# Designing a minibinder for a Lachnospiraceae RHS repeat protein

The target, an RHS repeat protein from Lachnospiraceae: MSYIYDENGWLQEIKGELHSKGQTTEKVLRSYTYDTFGRLVKTVTTDYKKNDQTKTITYTYDNVGNRLKEDDGTTTTSYTYNGLDQLKTSTKKKELR

The starting binder: SNGGVVQEPDLIQFQVRLPQLLKAMGVSKKTRIKIMKKVLKILLKMSDDMELDKKQFKKFAKAVEKLVLKIAKLSKKDRKKFKKKLKKLMRKAQ

Folding the sequences together gives this model.
Amino acid sequence: MSYIYDENGWLQEIKGELHSKGQTTEKVLRSYTYDTFGRLVKTVTTDYKKNDQTKTITYTYDNVGNRLKEDDGTTTTSYTYNGLDQLKTSTKKKELR
Amino acid sequence: SNGGVVQEPDLIQFQVRLPQLLKAMGVSKKTRIKIMKKVLKILLKMSDDMELDKKQFKKFAKAVEKLVLKIAKLSKKDRKKFKKKLKKLMRKAQ
């Protein structure tokens, strides 16, 4: 396992070794994208055992840093908070095919 | 929902906030990098999927505290400040 940090010192990538056809290659397992405030806005995960299937999750935030939405491309999860920034509701909305 | 599981975005956000706390407490960049590499090794040894249940997260939090206090060489006053601020960061991750 190797870890790649961006210029801000934030974890950008996690890499692992893949052994295939007698070769060892280093592949990105997880990558992370941040806004200018250091809040996580996107993850990309790759499963090399499942035909290099990727999963992308995006995140949005309110002005005080509470997570408002998560979107994995199929399901959007939305959150609300009370006046003490405590989680009040969590609502999932699945895109029907 | 965080019904007993600390999920990846919260753990990654902790990974962003911890070095910021250490910088604010005067810990050198070289020492912060050393600490963060060890913290990530602990996390990935405990979980392959970047999620921790409450029991695992408490173990993780204690391991991080011990690691920082061992490596960062904080003053007695700053060790107390660090413990208090670390507890706050851990609550935010839950």

All structures and binding effects here are computed predictions, not laboratory results.

## 1. What do S1F and D49E do?

Binder loop residue S1 has no steady target contact, and D49 only grazes target R30. Predicted binding is essentially unchanged, so the starting design remains the running best. F1 finds no partner and E49 still only brushes R30, which likely explains the indifference.

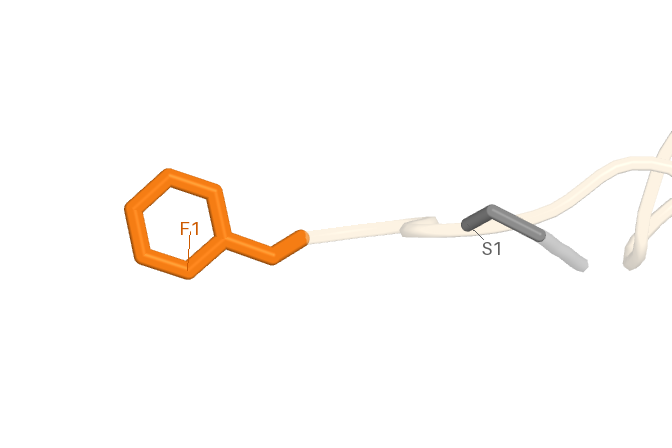
S1F, with no target residue near enough to draw; close-ups show old side chains gray, new ones orange and target residues blue. The close-ups each come from a single predicted structure, whose polar contacts are dashed; the discussion ignores those that don't recur across predictions.

## 2. How do Q13R and K41L fare?

Q13, in the binder's first helix, hydrogen-bonds to the backbone of target G38 and L40. K41, in the second helix, skims target Y3. The pair is predicted to be very harmful, leaving no reliable pose. Arginine may be too long for glutamine's backbone bonds, though K41L could contribute.

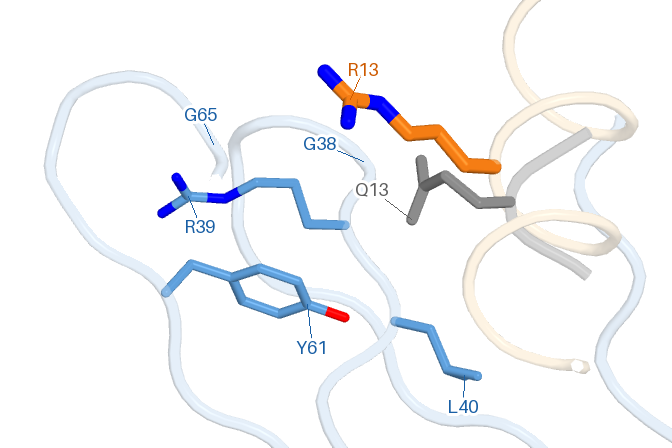
Q13R beside target G38, R39, L40, Y61 and G65.

## 3. What follows from Q7G and D10F?

Binder loop residue Q7 grazes target R67, while D10, in the first helix, forms a salt bridge with it. The modelled interaction gets much weaker, and placement becomes uncertain. Phenylalanine cannot pair with the charge, and glycine may loosen the approach to the helix.

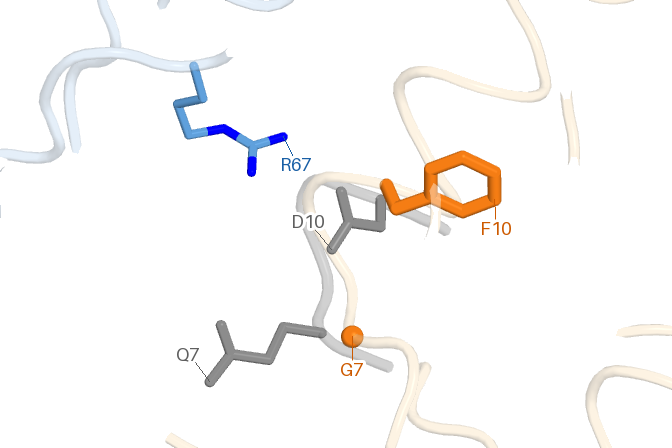
D10F and Q7G near target R67.

## 4. What if K41L comes with V16R?

Binder V16, in the first helix, packs against target W10, Y34 and G38; K41 lightly touches Y3. Predicted binding is reduced. L41 packs on Y3, and R16 keeps W10 and G38 but loses Y34. R16 bonds to the G38 backbone while binder Q13 stops doing so, and binder Q7 gains a bond to target R67. A long, charged side chain probably suits this aromatic patch poorly. The pose survives with K41L, making Q13R the likelier problem in mutant 2.

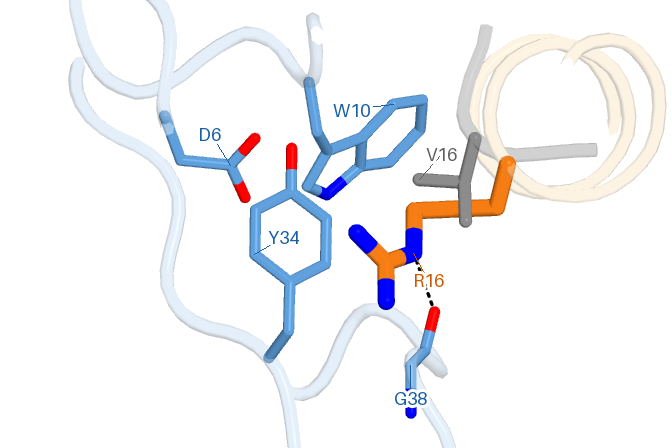
V16R among target D6, W10, Y34 and G38.

## 5. What does P9W do alone?

P9, early in the binder's first helix, rests on target Y59 and R67. The mutation is predicted to be harmless, and the running best stays. W9 adds packing on target L40 and Y61 and a hydrogen bond to Y61, while binder D49's backbone bonds to target R30. However, binder D10 loses its salt bridge and Q13 its G38 bond, so gains and losses may cancel.

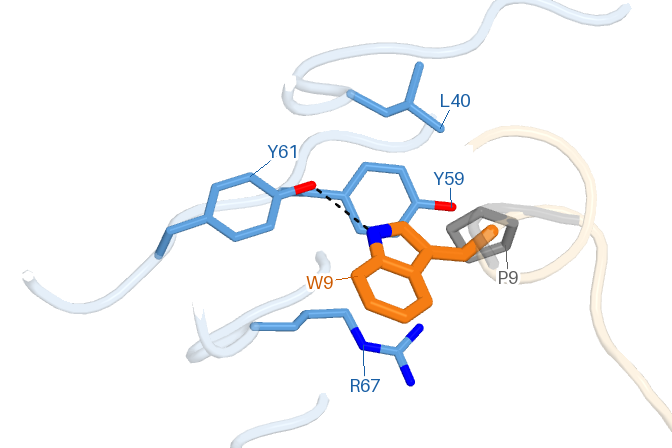
P9W with target L40, Y59, Y61 and R67.

## 6. How do E8R and L40F fare?

E8, in the binder's first helix, forms a salt bridge with target R30 and both packs against and hydrogen-bonds to Y32. Binder L40, in the second helix, contacts target Y3 and L11. These mutations are predicted to destabilize the complex severely, and no dependable pose emerges. R8 may repel R30, and F40 may crowd its neighbours.

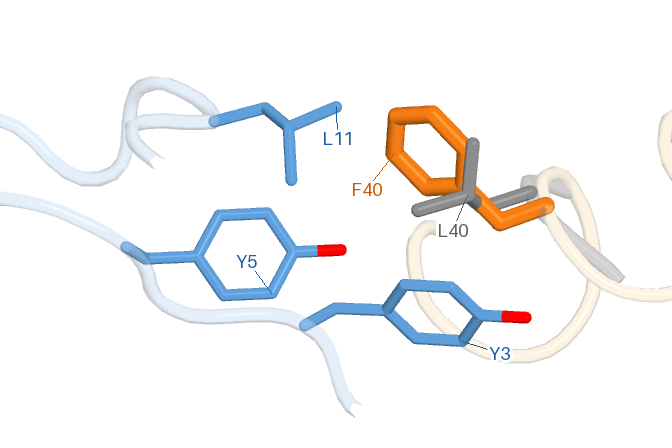
L40F beside target Y3, Y5 and L11.

## 7. What about I12T with V16E?

Binder I12 packs on target Y32, Y34 and L40; a helical turn later, V16 covers W10, Y34 and G38. Predicted binding is sharply reduced, with no convincing placement. Making both residues polar probably spoils a shared hydrophobic patch.

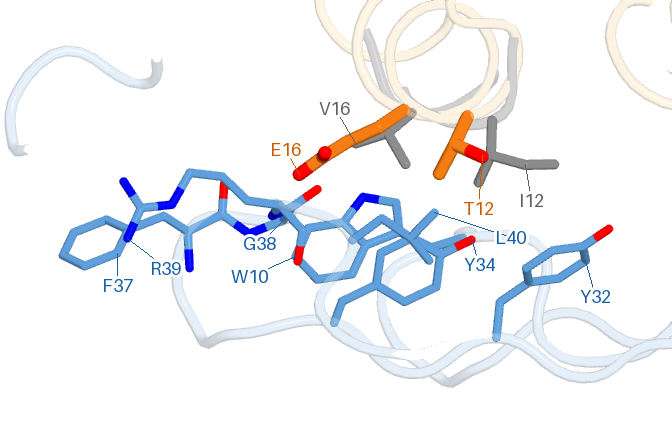
I12T and V16E with target W10, Y32, Y34, F37, G38, R39 and L40.

## 8. What do Q20M and K29L change?

Q20, in the binder's first helix, brushes target W10, while K29, in the second, has no lasting contact. The modelled interaction gets weaker. M20 packs on W10 and L29 stays unengaged, but binder M50 loses its packing on target R30. That loss may matter, though the contacts leave the cause unclear.

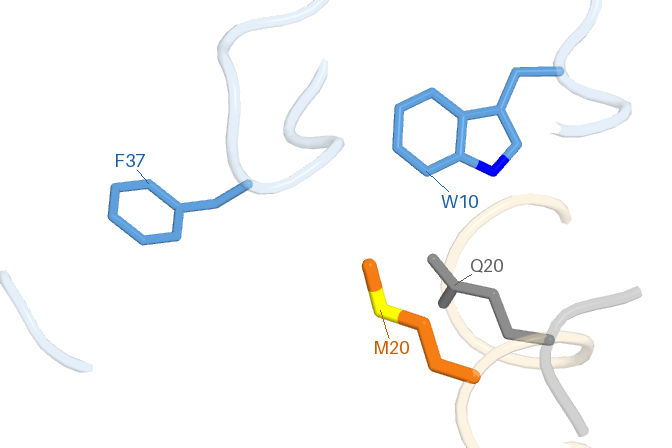
Q20M near target W10 and F37.

## 9. What happens with E8D and D48E?

Binder E8 engages target R30 and Y32, and loop residue D48 grazes R30. Together the mutations are predicted to be very harmful, and the pose is unresolved. Both preserve charge, so length may matter: aspartate could fall short of E8's partners.

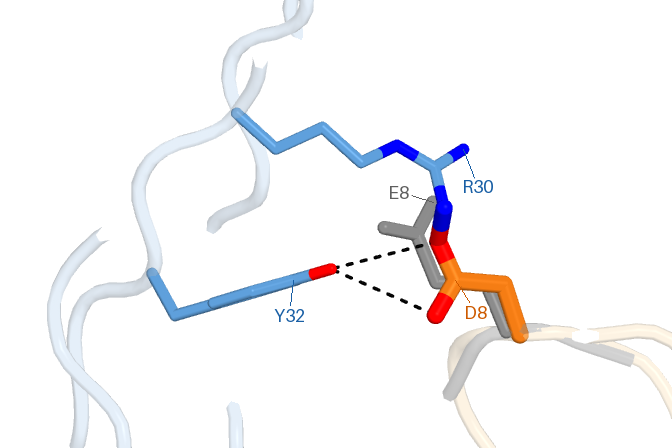
E8D beside target R30 and Y32.

## 10. How do E8K and D10W fare?

Binder E8 and D10 pair with target R30 and R67, respectively. Predicted binding is greatly reduced, without a trustworthy pose. Neither replacement can form those salt bridges, and lysine probably repels R30.

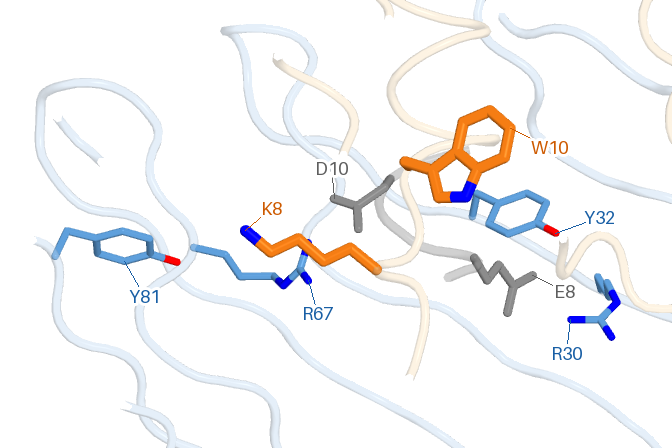
E8K and D10W with target R30, Y32, R67 and Y81.

## 11. What if D48E comes with E8Q?

Again, binder E8 holds target R30 and Y32, while D48 skims R30. The modelled interaction gets far weaker, and no pose is convincing. Glutamine keeps glutamate's length without its charge, so position 8 may need both. Yet mutant 9 also carries D48E, which could explain both results.

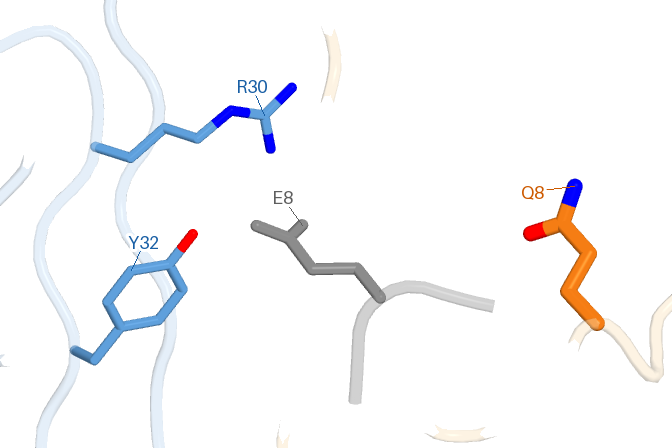
E8Q beside target R30 and Y32.

## 12. What do P9A and K37R do?

Binder P9 lies against target Y59 and R67; K37, in the second helix, grazes target Y5. Predicted binding is improved, and this mutant becomes the running best. A9 keeps only Y59, and R37 merely brushes target Y3, so contacts do not explain the gain. Alanine may suit the helix, but neither mutation is tested alone.

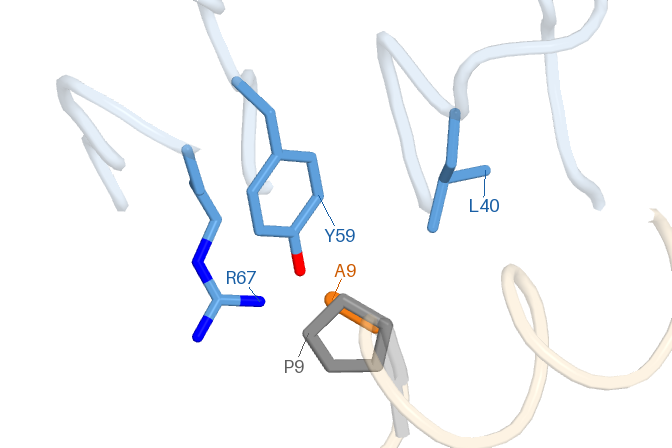
P9A with target L40, Y59 and R67.

## 13. What comes of S1A and L44I?

In the new running best, binder S1 grazes target L87, and L44, in the second helix, packs on target Y3 and I14. The pair is predicted to destabilize the complex. A1 has no steady contact, I44 keeps both partners, and binder Q15 gains packing on target L11. The contacts offer no clear cause, though isoleucine's branching may fit the helix less well.

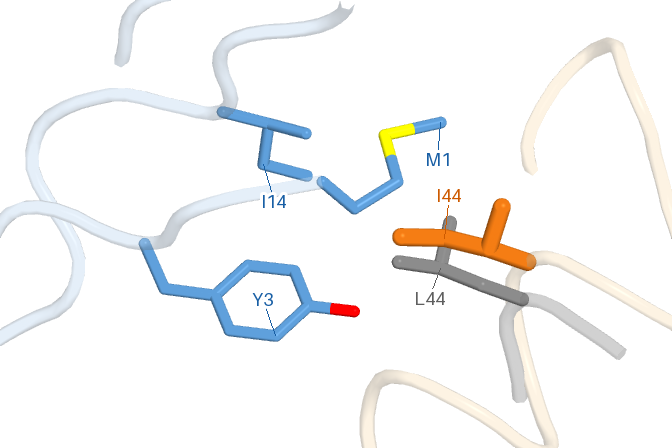
L44I near target M1, Y3 and I14.

## 14. How do M36G and M50I fare?

M36, in the binder's second helix, skims target Y5, and loop residue M50 packs on target R30. The modelled interaction gets stronger, so both mutations join the running best. G36 and I50 keep those contacts, while binder R37 now packs on Y5 and binder R17 bonds to target F37's backbone. Removing methionine's bulk at 36 may let neighbours settle closer, though M50I could equally be responsible.

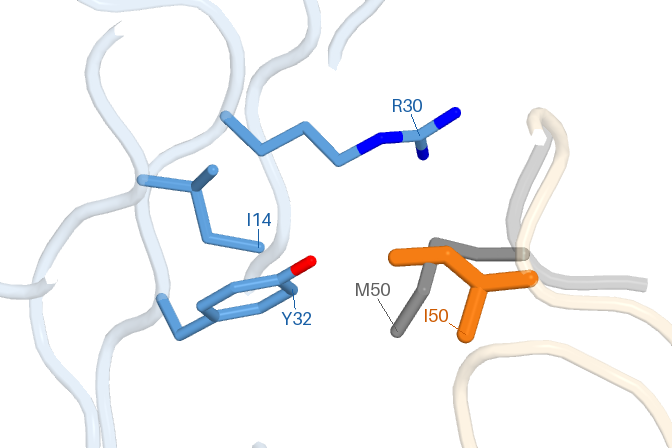
M50I with target I14, R30 and Y32.

## 15. What follows from D10Y and R37Q?

Binder D10 pairs with target R67, and binder R37 rests on target Y5. Predicted binding is greatly reduced. Y10 packs on R67 without a salt bridge, and Q37 disengages. Binder Q13 gains packing on target R39, but I12 loses target Y34 and R17 its F37 bond. Losing both charged side chains probably unsettles the two helices' fit.

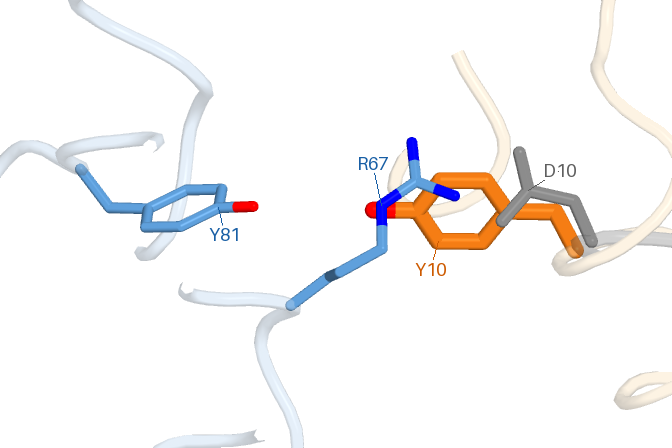
D10Y near target R67 and Y81.

## 16. What does L40V do alone?

Binder L40 packs on target Y3 and L11. The mutation is predicted to be helpful and enters the running best. V40 keeps only L11, but binder K41 now packs on Y3, Q13 packs on target R39, and Q20 bonds to target F37's backbone. The smaller side chain may allow closer seating, consistent with possible crowding by F40 in mutant 6.

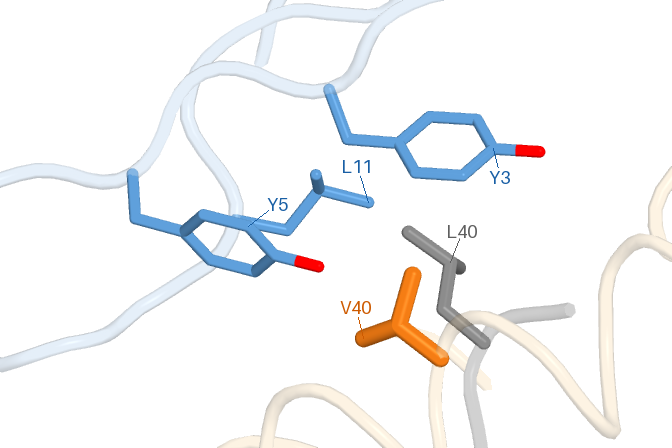
L40V beside target Y3, Y5 and L11.

## What does this target want from a binder?

Mutant 16 is the overall best, carrying P9A, M36G, K37R, L40V and M50I. Its predicted binding is greatly improved over the start, with a confidently modelled interface.

Its sequence: SNGGVVQEADLIQFQVRLPQLLKAMGVSKKTRIKIGRKVVKILLKMSDDIELDKKQFKKFAKAVEKLVLKIAKLSKKDRKKFKKKLKKLMRKAQ

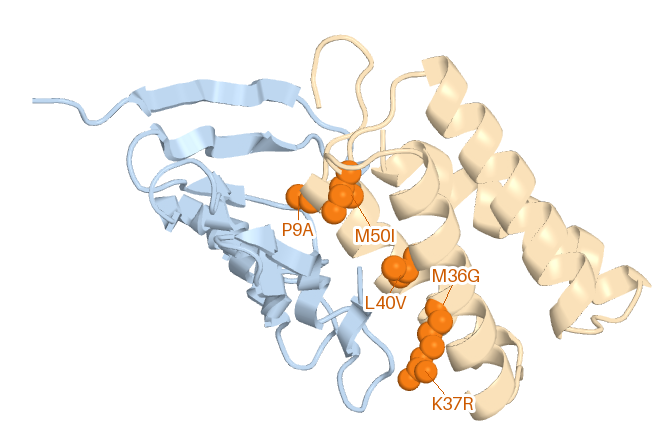
The final complex, target pale blue and binder pale orange, with side chains that differ from the start as orange spheres.

On the binder's first helix, the predictions favor acidic E8 and D10 facing target R30 and R67, and hydrophobic I12 and V16 covering target W10, Y32, Y34 and L40. Polar Q13, Q15, R17 and Q20 bond to the target backbone at L11, F37, G38 and L40. Alanine suffices at position 9, where tryptophan brings no net gain.

Along the second helix and following loop, they favor a compact V40 against target L11, with R37 on target Y5, K41 and L44 on Y3, and I50 on R30.

The predictions argue against replacing E8, putting aromatics at 10, lengthening Q13, or making 12 and 16 more polar, and they hint against bulk at binder position 40. These warnings come from paired mutations, so each residue's share remains an inference.